# Editing a nanobody against an aspartyl/asparaginyl beta-hydroxylase domain-containing protein

The target is an aspartyl/asparaginyl beta-hydroxylase domain-containing protein from Alphaproteobacteria.

Target sequence: DPRTHYSTPIWMIWQQMLRPLMDGITAQYGYASCEYSKIMLARLSAGAVIDRHIDGAGSNLVTHKVHVPLQTNPGAVFYIDDEERHLEVGRAYEVNNIAPHGVQNTGDEDRIHLIFEFFDAAQ

Starting nanobody, numbered sequentially along the chain: DVQLVESGGGSVQAGGSLRLSCAASGKTFRIYIAGWFRQAPGKEREGVAAGIFSTGTTYYADSVKGRFTVSLDNAENTVYLQMNSLKPEDTALYYCAAAAVDFDVDVYQVAADYWGQGTQVTVSS

Computed backbone of the complex, before any changes:
Amino acid sequence: DPRTHYSTPIWMIWQQMLRPLMDGITAQYGYASCEYSKIMLARLSAGAVIDRHIDGAGSNLVTHKVHVPLQTNPGAVFYIDDEERHLEVGRAYEVNNIAPHGVQNTGDEDRIHLIFEFFDAAQ
Amino acid sequence: DVQLVESGGGSVQAGGSLRLSCAASGKTFRIYIAGWFRQAPGKEREGVAAGIFSTGTTYYADSVKGRFTVSLDNAENTVYLQMNSLKPEDTALYYCAAAAVDFDVDVYQVAADYWGQGTQVTVSS
Repeated sequence: DPRTHYSTPIWMIWQQMLRPLMDGITAQYGYASCEYSKIMLARLSAGAVIDRHIDGAGSNLVTHKVHVPLQTNPGAVFYIDDEERHLEVGRAYEVNNIAPHGVQNTGDEDRIHLIFEFFDAAQ
Repeated sequence: DVQLVESGGGSVQAGGSLRLSCAASGKTFRIYIAGWFRQAPGKEREGVAAGIFSTGTTYYADSVKGRFTVSLDNAENTVYLQMNSLKPEDTALYYCAAAAVDFDVDVYQVAADYWGQGTQVTVSS
């Protein structure tokens, strides 16, 4: 159930402080009431690979997953449904995590993304 | 482990200034998101200011906008809160929190698992 999400007092405070950024990104979806189910900071080390896979069922099927690159390099590449894509600092990207996807970082610097999920709570 | 230590608190008259520091330690630690929180006696802890430093984005509580500034010194791995035009209602125990990255390639949550012990700010009328 996407309306159930990870919740601690500290997580709720961080959500509050990050909300203006997330709302600015999600405004284009036109939802009456966005709720944010996950907020995370993901690291992909220099040289690391996450093999192609499909994320599991459940809330992943009804939420939008957004990546906001904070630190990256040209060797950090997503493979989504057989397409390669480098995600750049300064933009936000919805990633279709129910299609086959993988990621690699062939560069010599870590790749750091802020990742959040959201859904239309009015539904 | 990441350790956060706040400093710079103290007593000041209304209208005065203080600069809080939050030093982070850890050989592979790098700050990407950090914030300042405060808790006054009898009140809930509240967010004061935060930064997403790689993008230059900052956020401030309405009660402190224009008076407080959050910043990061990358070379010293230190987060600052410059507090100007202080008011008695700014009196509180101030905490630093940070989201840190370690060597785990899996996702970890942005969490305030890294908190300092707090530094007291007291503003007299």

All structures and binding outcomes here are predictions from a computer model of the interface, not measurements.

1. The first variant makes Ile33→Trp in the binder's CDR1, where isoleucine rests against target Trp14. Predicted affinity is lower, and the starting sequence remains the working design. The variant cannot be placed reliably on the target, so its contacts are unknown, though an indole may be too bulky for this site.

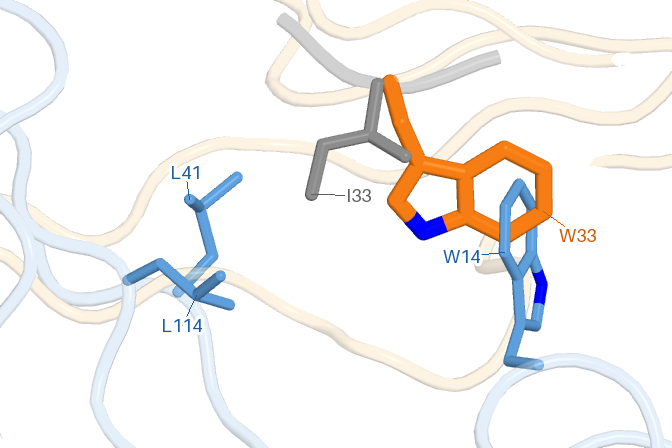
Ile33→Trp near target Trp14, Leu41 and Leu114, with the variant laid onto the earlier pose, the old side chain gray, the new one orange and target residues blue. Here and below, any dashes link polar atoms that lie close in one sampled model; only those that persist from model to model count as bonds in the text.

2. Ala50→Val in CDR2 is paired with Ala99→Leu in CDR3. Ala50 touches target Met17, while Ala99 only grazes target Leu41. The pair is computed to be favorable, and both edits enter the working design. Val50 reaches target Trp14, Met17 and Leu18, and Leu99 also meets Trp14. Added aliphatic bulk probably covers this hydrophobic helix better, although this variant alone cannot show which edit matters.

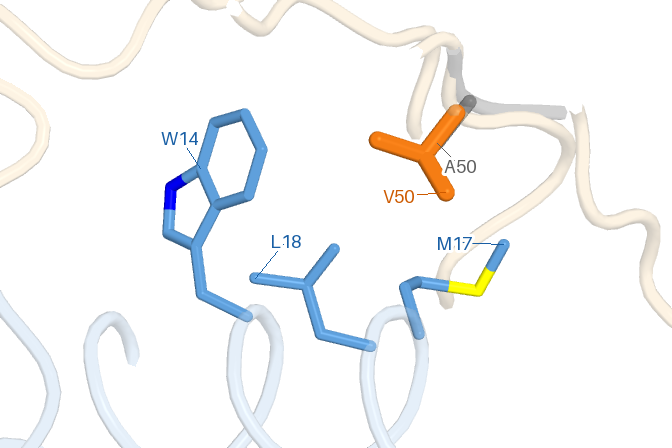
Ala50→Val beside target Trp14, Met17 and Leu18.

3. Two CDR1 neighbors change together, Tyr32→Asp and Ile33→Met. The tyrosine hydrogen-bonds to target Gln71 and lies against it and Ile112, and the isoleucine contacts target Trp14, Leu70 and Leu114. Predicted affinity is much lower, so neither edit is kept. No dependable structure emerges. A carboxylate would be costly to bury on this largely nonpolar surface, but the flexible methionine may share the blame.

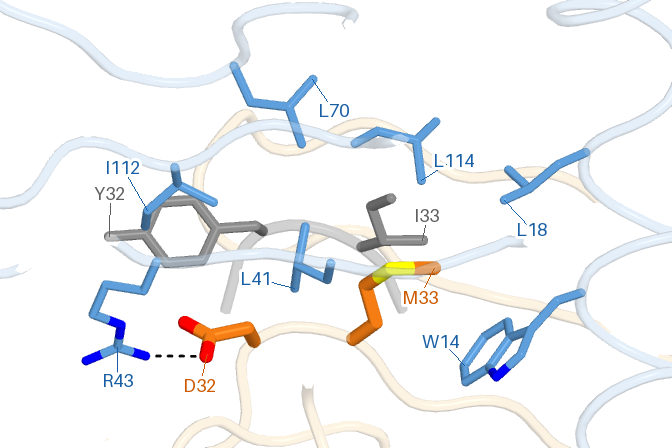
Tyr32→Asp and Ile33→Met among target residues including Trp14, Leu70, Ile112 and Leu114.

4. Phe103→Leu replaces a CDR3 ring that just brushes target Arg43. This variant has higher predicted affinity and becomes the working design. Leu103 makes only light contact with target Arg43 and Asp110, but the backbone of binder Val105 gains a hydrogen bond to that arginine. The benefit may be indirect, with a smaller side chain letting the loop settle against the target.

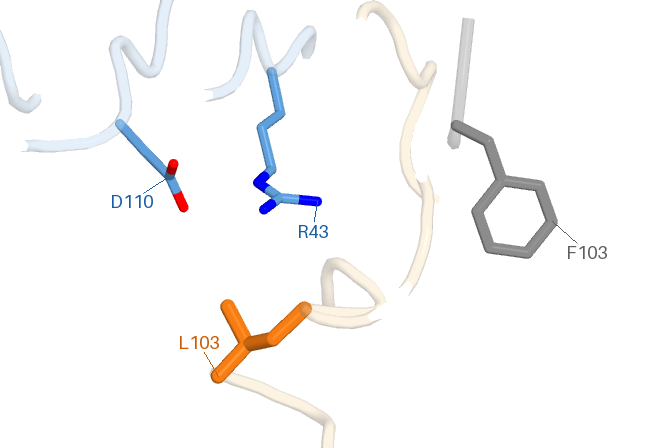
Phe103→Leu near target Arg43 and Asp110, with the old binder laid onto the new pose.

5. The next variant combines Ile33→Phe in CDR1 with Ala111→Phe in CDR3. Ile33 touches target Trp14, while Ala111 sits against target Leu41 and shares a backbone hydrogen bond with it. The combination is computed to be strongly unfavorable and is dropped. Phe33 contacts target Trp14, Leu18, Leu70 and Leu114, and Phe111 keeps the backbone bond while covering target Ile39, Met40 and Leu41. However, binder Ile52 loses target Leu18 and Leu70. The rings may gain their contacts by displacing neighbors that already fit.

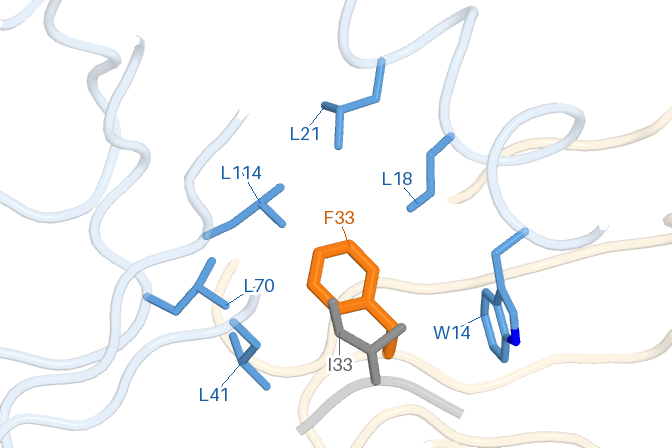
Ile33→Phe among target residues including Trp14, Leu18, Leu70 and Leu114.

6. Val107→Leu and Tyr108→Met alter adjacent CDR3 positions. Val107 touches target Ala48 and hydrogen-bonds through its backbone to target Ser45, and Tyr108 lies against target Ala42 and Ile50. Predicted affinity is about the same, and the working design stands. Leu107 only skims the target, while Met108 retains Ile50. Contacts shift elsewhere too, including a new bond from the backbone of binder Gly47 to target Gln16, so gains may offset losses.

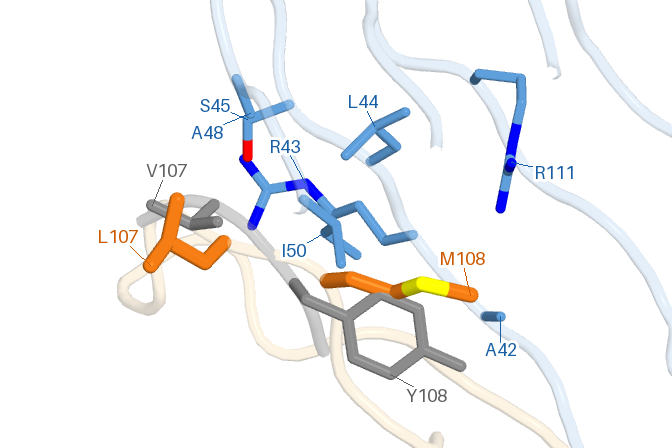
Val107→Leu and Tyr108→Met near target residues including Ala42, Ser45, Ala48 and Ile50.

7. In CDR2, Val50→Ile accompanies Ser54→Leu. The valine contacts target Trp14 and Met17, and the serine touches target Leu70 and hydrogen-bonds to its backbone. The pair is computed to be roughly neutral and is not adopted. Ile50 adds target Leu18, while Leu54 gives up the hydrogen bond and rests against target Leu70, Gln71 and Ile112. Binder Tyr32 also loses its bond to Gln71. Extra packing appears to do no more than balance the lost polar contacts.

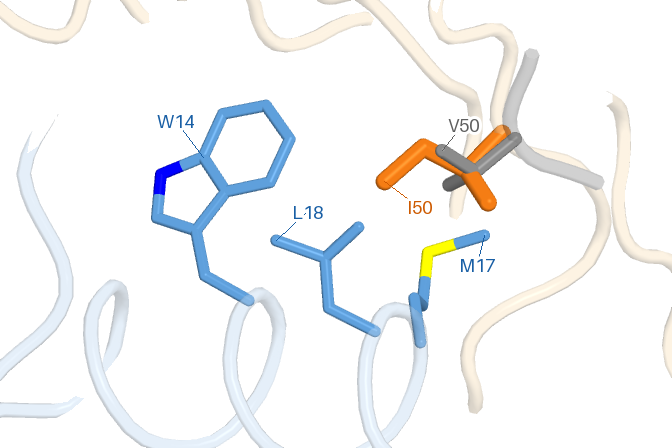
Val50→Ile beside target Trp14, Met17 and Leu18.

8. Tyr32→His and Gly35→Pro both fall in CDR1. Tyr32 contacts target Leu41, Gln71 and Ile112, with a hydrogen bond to the glutamine, and Gly35 scarcely reaches target Trp14. The result is a far lower predicted affinity, and both edits are discarded. The modelled complex is too uncertain to show contacts. Proline removes a backbone NH and restricts the chain, so it may distort the nanobody, but its effect cannot be separated from that of histidine.

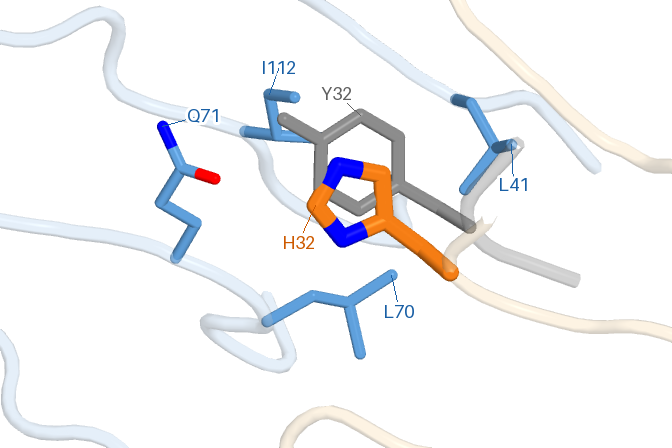
Tyr32→His near target Leu41, Leu70, Gln71 and Ile112.

9. This variant makes Leu99→Ser and Ala111→Val in CDR3. Leu99 lies against target Trp11 and Trp14, and Ala111 touches target Leu41 and pairs with its backbone. The edits are computed to be unfavorable and are left out. Ser99 hydrogen-bonds to Trp14 and Val111 preserves the alanine's contacts, while binder Phe37 loses target Met17. The cost could come from a polar group beside the tryptophans or from a branched side chain crowding the paired backbones.

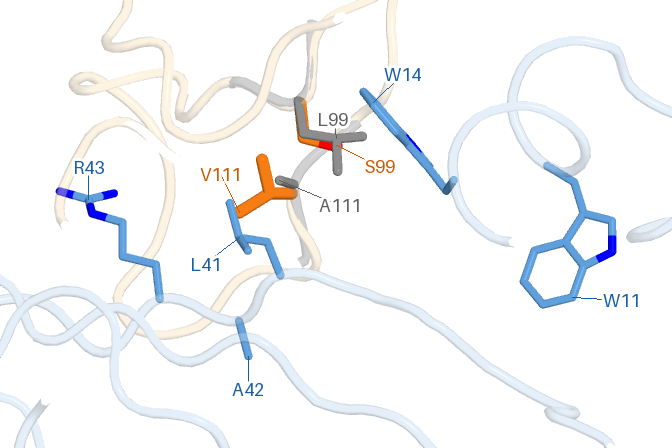
Leu99→Ser and Ala111→Val with target Trp11, Trp14, Leu41, Ala42 and Arg43.

10. Leu103→Tyr puts a ring at the CDR3 position where leucine lightly touches target Arg43 and Asp110. Predicted affinity is lower, so leucine stays. Tyr103 lies more fully against Arg43, but binder Tyr32 loses target Gln71 and binder Tyr59 loses target Leu18. Since leucine outperforms both phenylalanine and tyrosine, an aromatic ring here may shift how the whole binder sits.

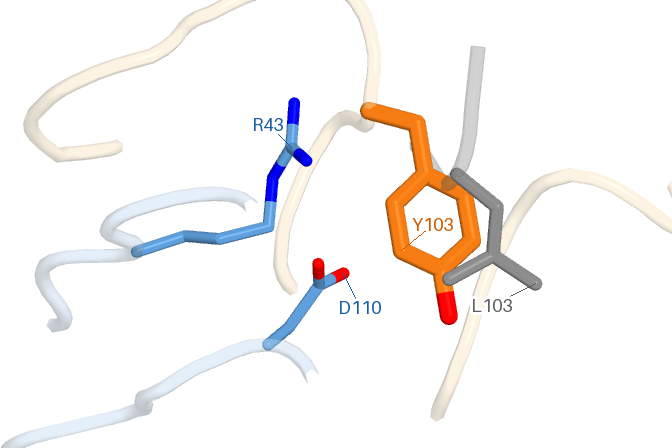
Leu103→Tyr beside target Arg43 and Asp110.

11. Val105→Gly and Gln109→Glu change two CDR3 residues whose backbones hydrogen-bond to target Arg43. Predicted affinity hardly moves, and the working design is retained. Gly105 loses its bond and Glu109 keeps its own, while the backbone of binder Asp106 gains one to the same arginine. The loop seems able to exchange one backbone contact for another, and the added negative charge brings no evident benefit.

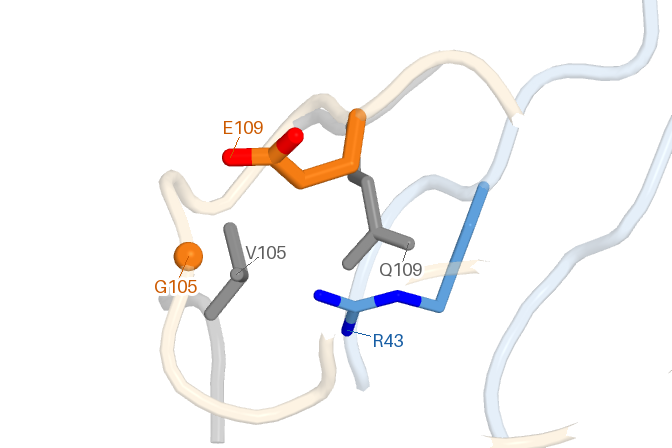
Val105→Gly and Gln109→Glu around target Arg43.

12. Leu99→Ala restores the starting residue where leucine contacts target Trp11 and Trp14. The reversal is computed to be about neutral, and Leu99 remains in the working design. Alanine only grazes target Trp14 and Leu41, while binder Val50 picks up target Leu18 and binder Thr55 picks up target Leu70. Despite its contacts, the leucine apparently contributes little on balance.

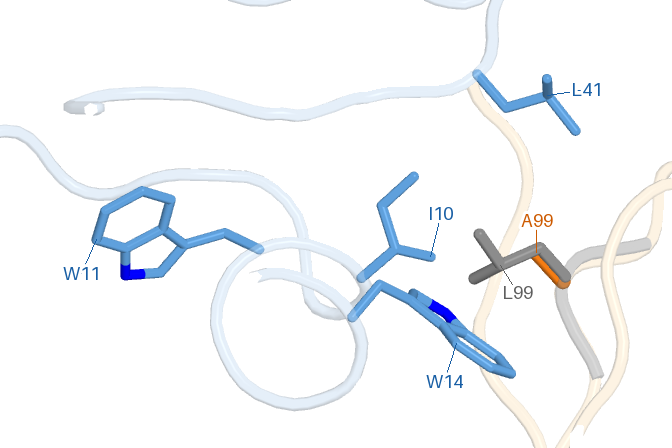
Leu99→Ala near target Ile10, Trp11, Trp14 and Leu41.

13. Val50→Ala reverses the other edit of variant 2, at a position touching target Trp14 and Met17. Predicted affinity is lower, and valine is kept. Alanine reaches only Met17, and binder Asp113 loses a hydrogen bond to Trp14. Together with variant 12, this points to Val50 as the main source of the earlier gain, probably because it fills space against the helix.

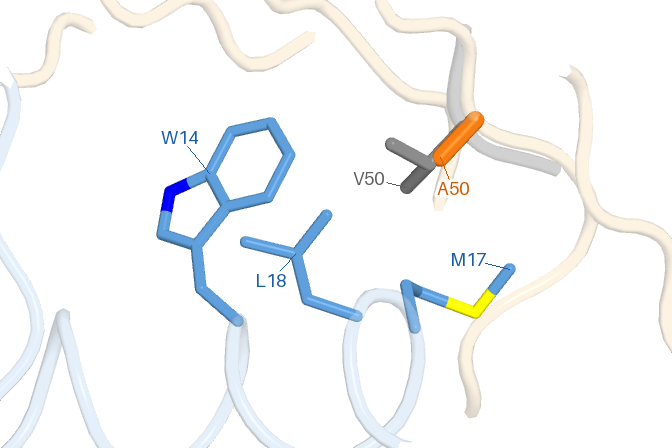
Val50→Ala beside target Trp14, Met17 and Leu18.

14. Ile52→Gly and Tyr59→Lys are made together in CDR2. Ile52 contacts target Leu18 and Leu70, and Tyr59 covers target Leu18, Pro20 and Leu21. Computed to be highly unfavorable, the pair is set aside. Gly52 has no consistent contact, and Lys59 merely brushes target Met17. The likely cause is lost cover over a hydrophobic patch, though each edit's share is unknown.

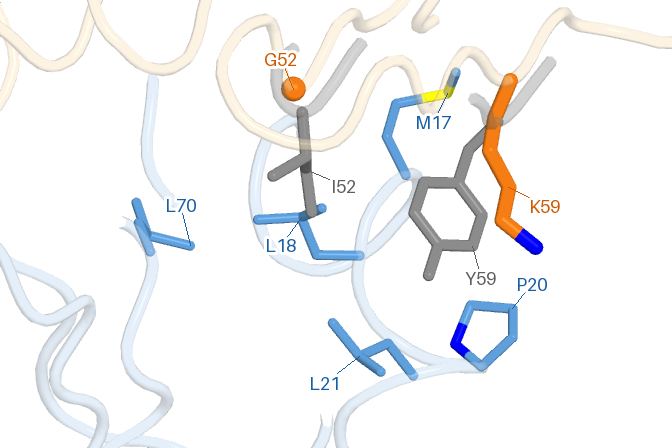
Ile52→Gly and Tyr59→Lys with target Met17, Leu18, Pro20, Leu21 and Leu70.

15. Tyr59→Trp in CDR2 is joined by Gln109→Phe in CDR3. The tyrosine rests on target Leu18, Pro20 and Leu21, and the glutamine pairs backbone to backbone with target Arg43. The variant has lower predicted affinity and is not carried forward. Trp59 keeps only Pro20, while Phe109 touches target Ala42 but lacks the backbone bond. Either larger side chain could be disturbing the fit.

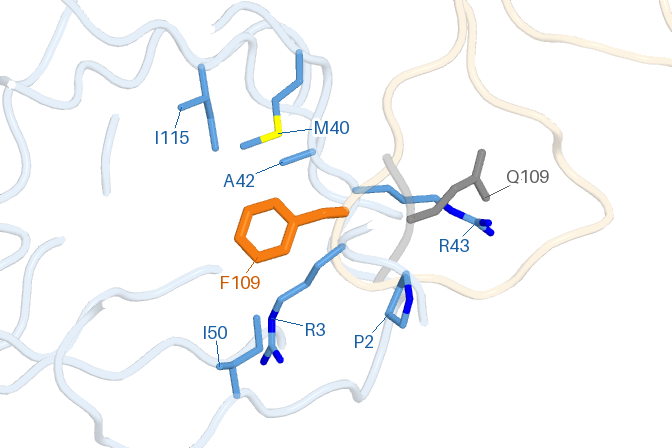
Gln109→Phe among target residues including Met40, Ala42, Arg43 and Ile50.

16. Val110→Tyr enlarges a CDR3 residue that sits against target Met40. Predicted affinity is essentially unchanged, so valine remains. Tyr110 contacts target Met40 and Ala42, and binder Tyr108 gains target Leu44, but binder Tyr32 loses target Gln71. The site seems to have room for a ring without rewarding it.

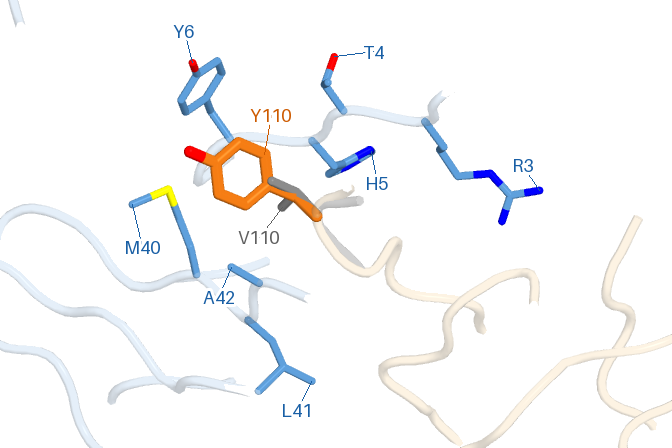
Val110→Tyr near target residues including Tyr6, Met40, Leu41 and Ala42.

17. Tyr32→Val in CDR1 is combined with Val105→Gly in CDR3. Tyr32 touches target Leu41, Gln71 and Ile112 and hydrogen-bonds to Gln71, while the Val105 backbone bonds to target Arg43. Predicted affinity is higher, and both edits join the working design. Val32 retains Leu41 and Ile112, and Gly105 makes no lasting contact. Binder Arg30 now forms a salt bridge with target Asp110, although it also approaches the like-charged Arg43. A smaller residue at position 32 may let CDR1 shift to form this bridge. The neutral pair containing Val105→Gly in variant 11 is consistent with that reading, but neither edit is tested alone.

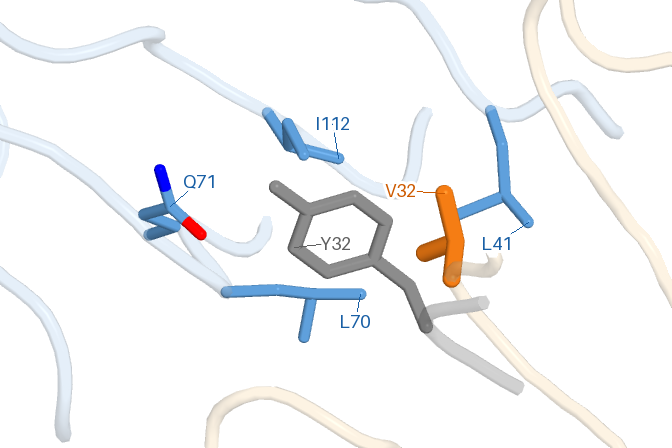
Tyr32→Val near target Leu41, Leu70, Gln71 and Ile112.

Variant 17 is the best design overall, carrying Tyr32→Val, Ala50→Val, Ala99→Leu, Phe103→Leu and Val105→Gly. Its predicted affinity is much higher than that of the starting nanobody, and its interface is modelled with confidence.

Final sequence: DVQLVESGGGSVQAGGSLRLSCAASGKTFRIVIAGWFRQAPGKEREGVAVGIFSTGTTYYADSVKGRFTVSLDNAENTVYLQMNSLKPEDTALYYCAALAVDLDGDVYQVAADYWGQGTQVTVSS

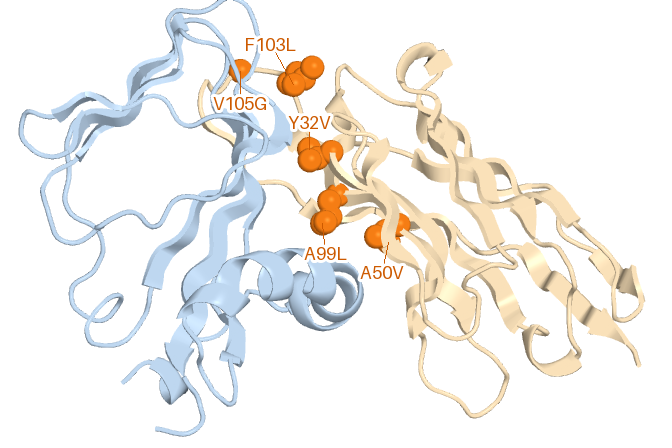
The whole final complex, with the target pale blue, the binder pale orange and side chains that differ from the start as orange spheres.

Against this target, the predictions favor a binder that covers the hydrophobic surface around target Trp14, Met17, Leu18 and Leu70. Binder Ile33, Phe37, Val50, Ile52 and Tyr59 supply much of that cover. Position 50 does better with valine than alanine, and isoleucine appears tolerated, whereas position 99 accepts alanine or leucine. The favored design also runs CDR3 along a target strand and the loop after it, with backbone hydrogen bonds from binder Ala111, Gln109 and Val107 to target Leu41, Arg43 and Ser45, respectively. Leucine is preferred to an aromatic ring at binder position 103, while position 110 takes valine or tyrosine. At binder position 32, a compact nonpolar residue serves well alongside Gly105, and the hydrogen bond to target Gln71 is dispensable.

The predictions disfavor large rings at binder position 33. On the evidence of paired edits only, they also caution against aspartate or histidine at 32, proline at 35, stripping the hydrophobic side chains from 52 and 59, and added bulk at 59, 109 or 111. They favor side chains that fit the available space and leave neighboring contacts in place over those that simply touch more of the target.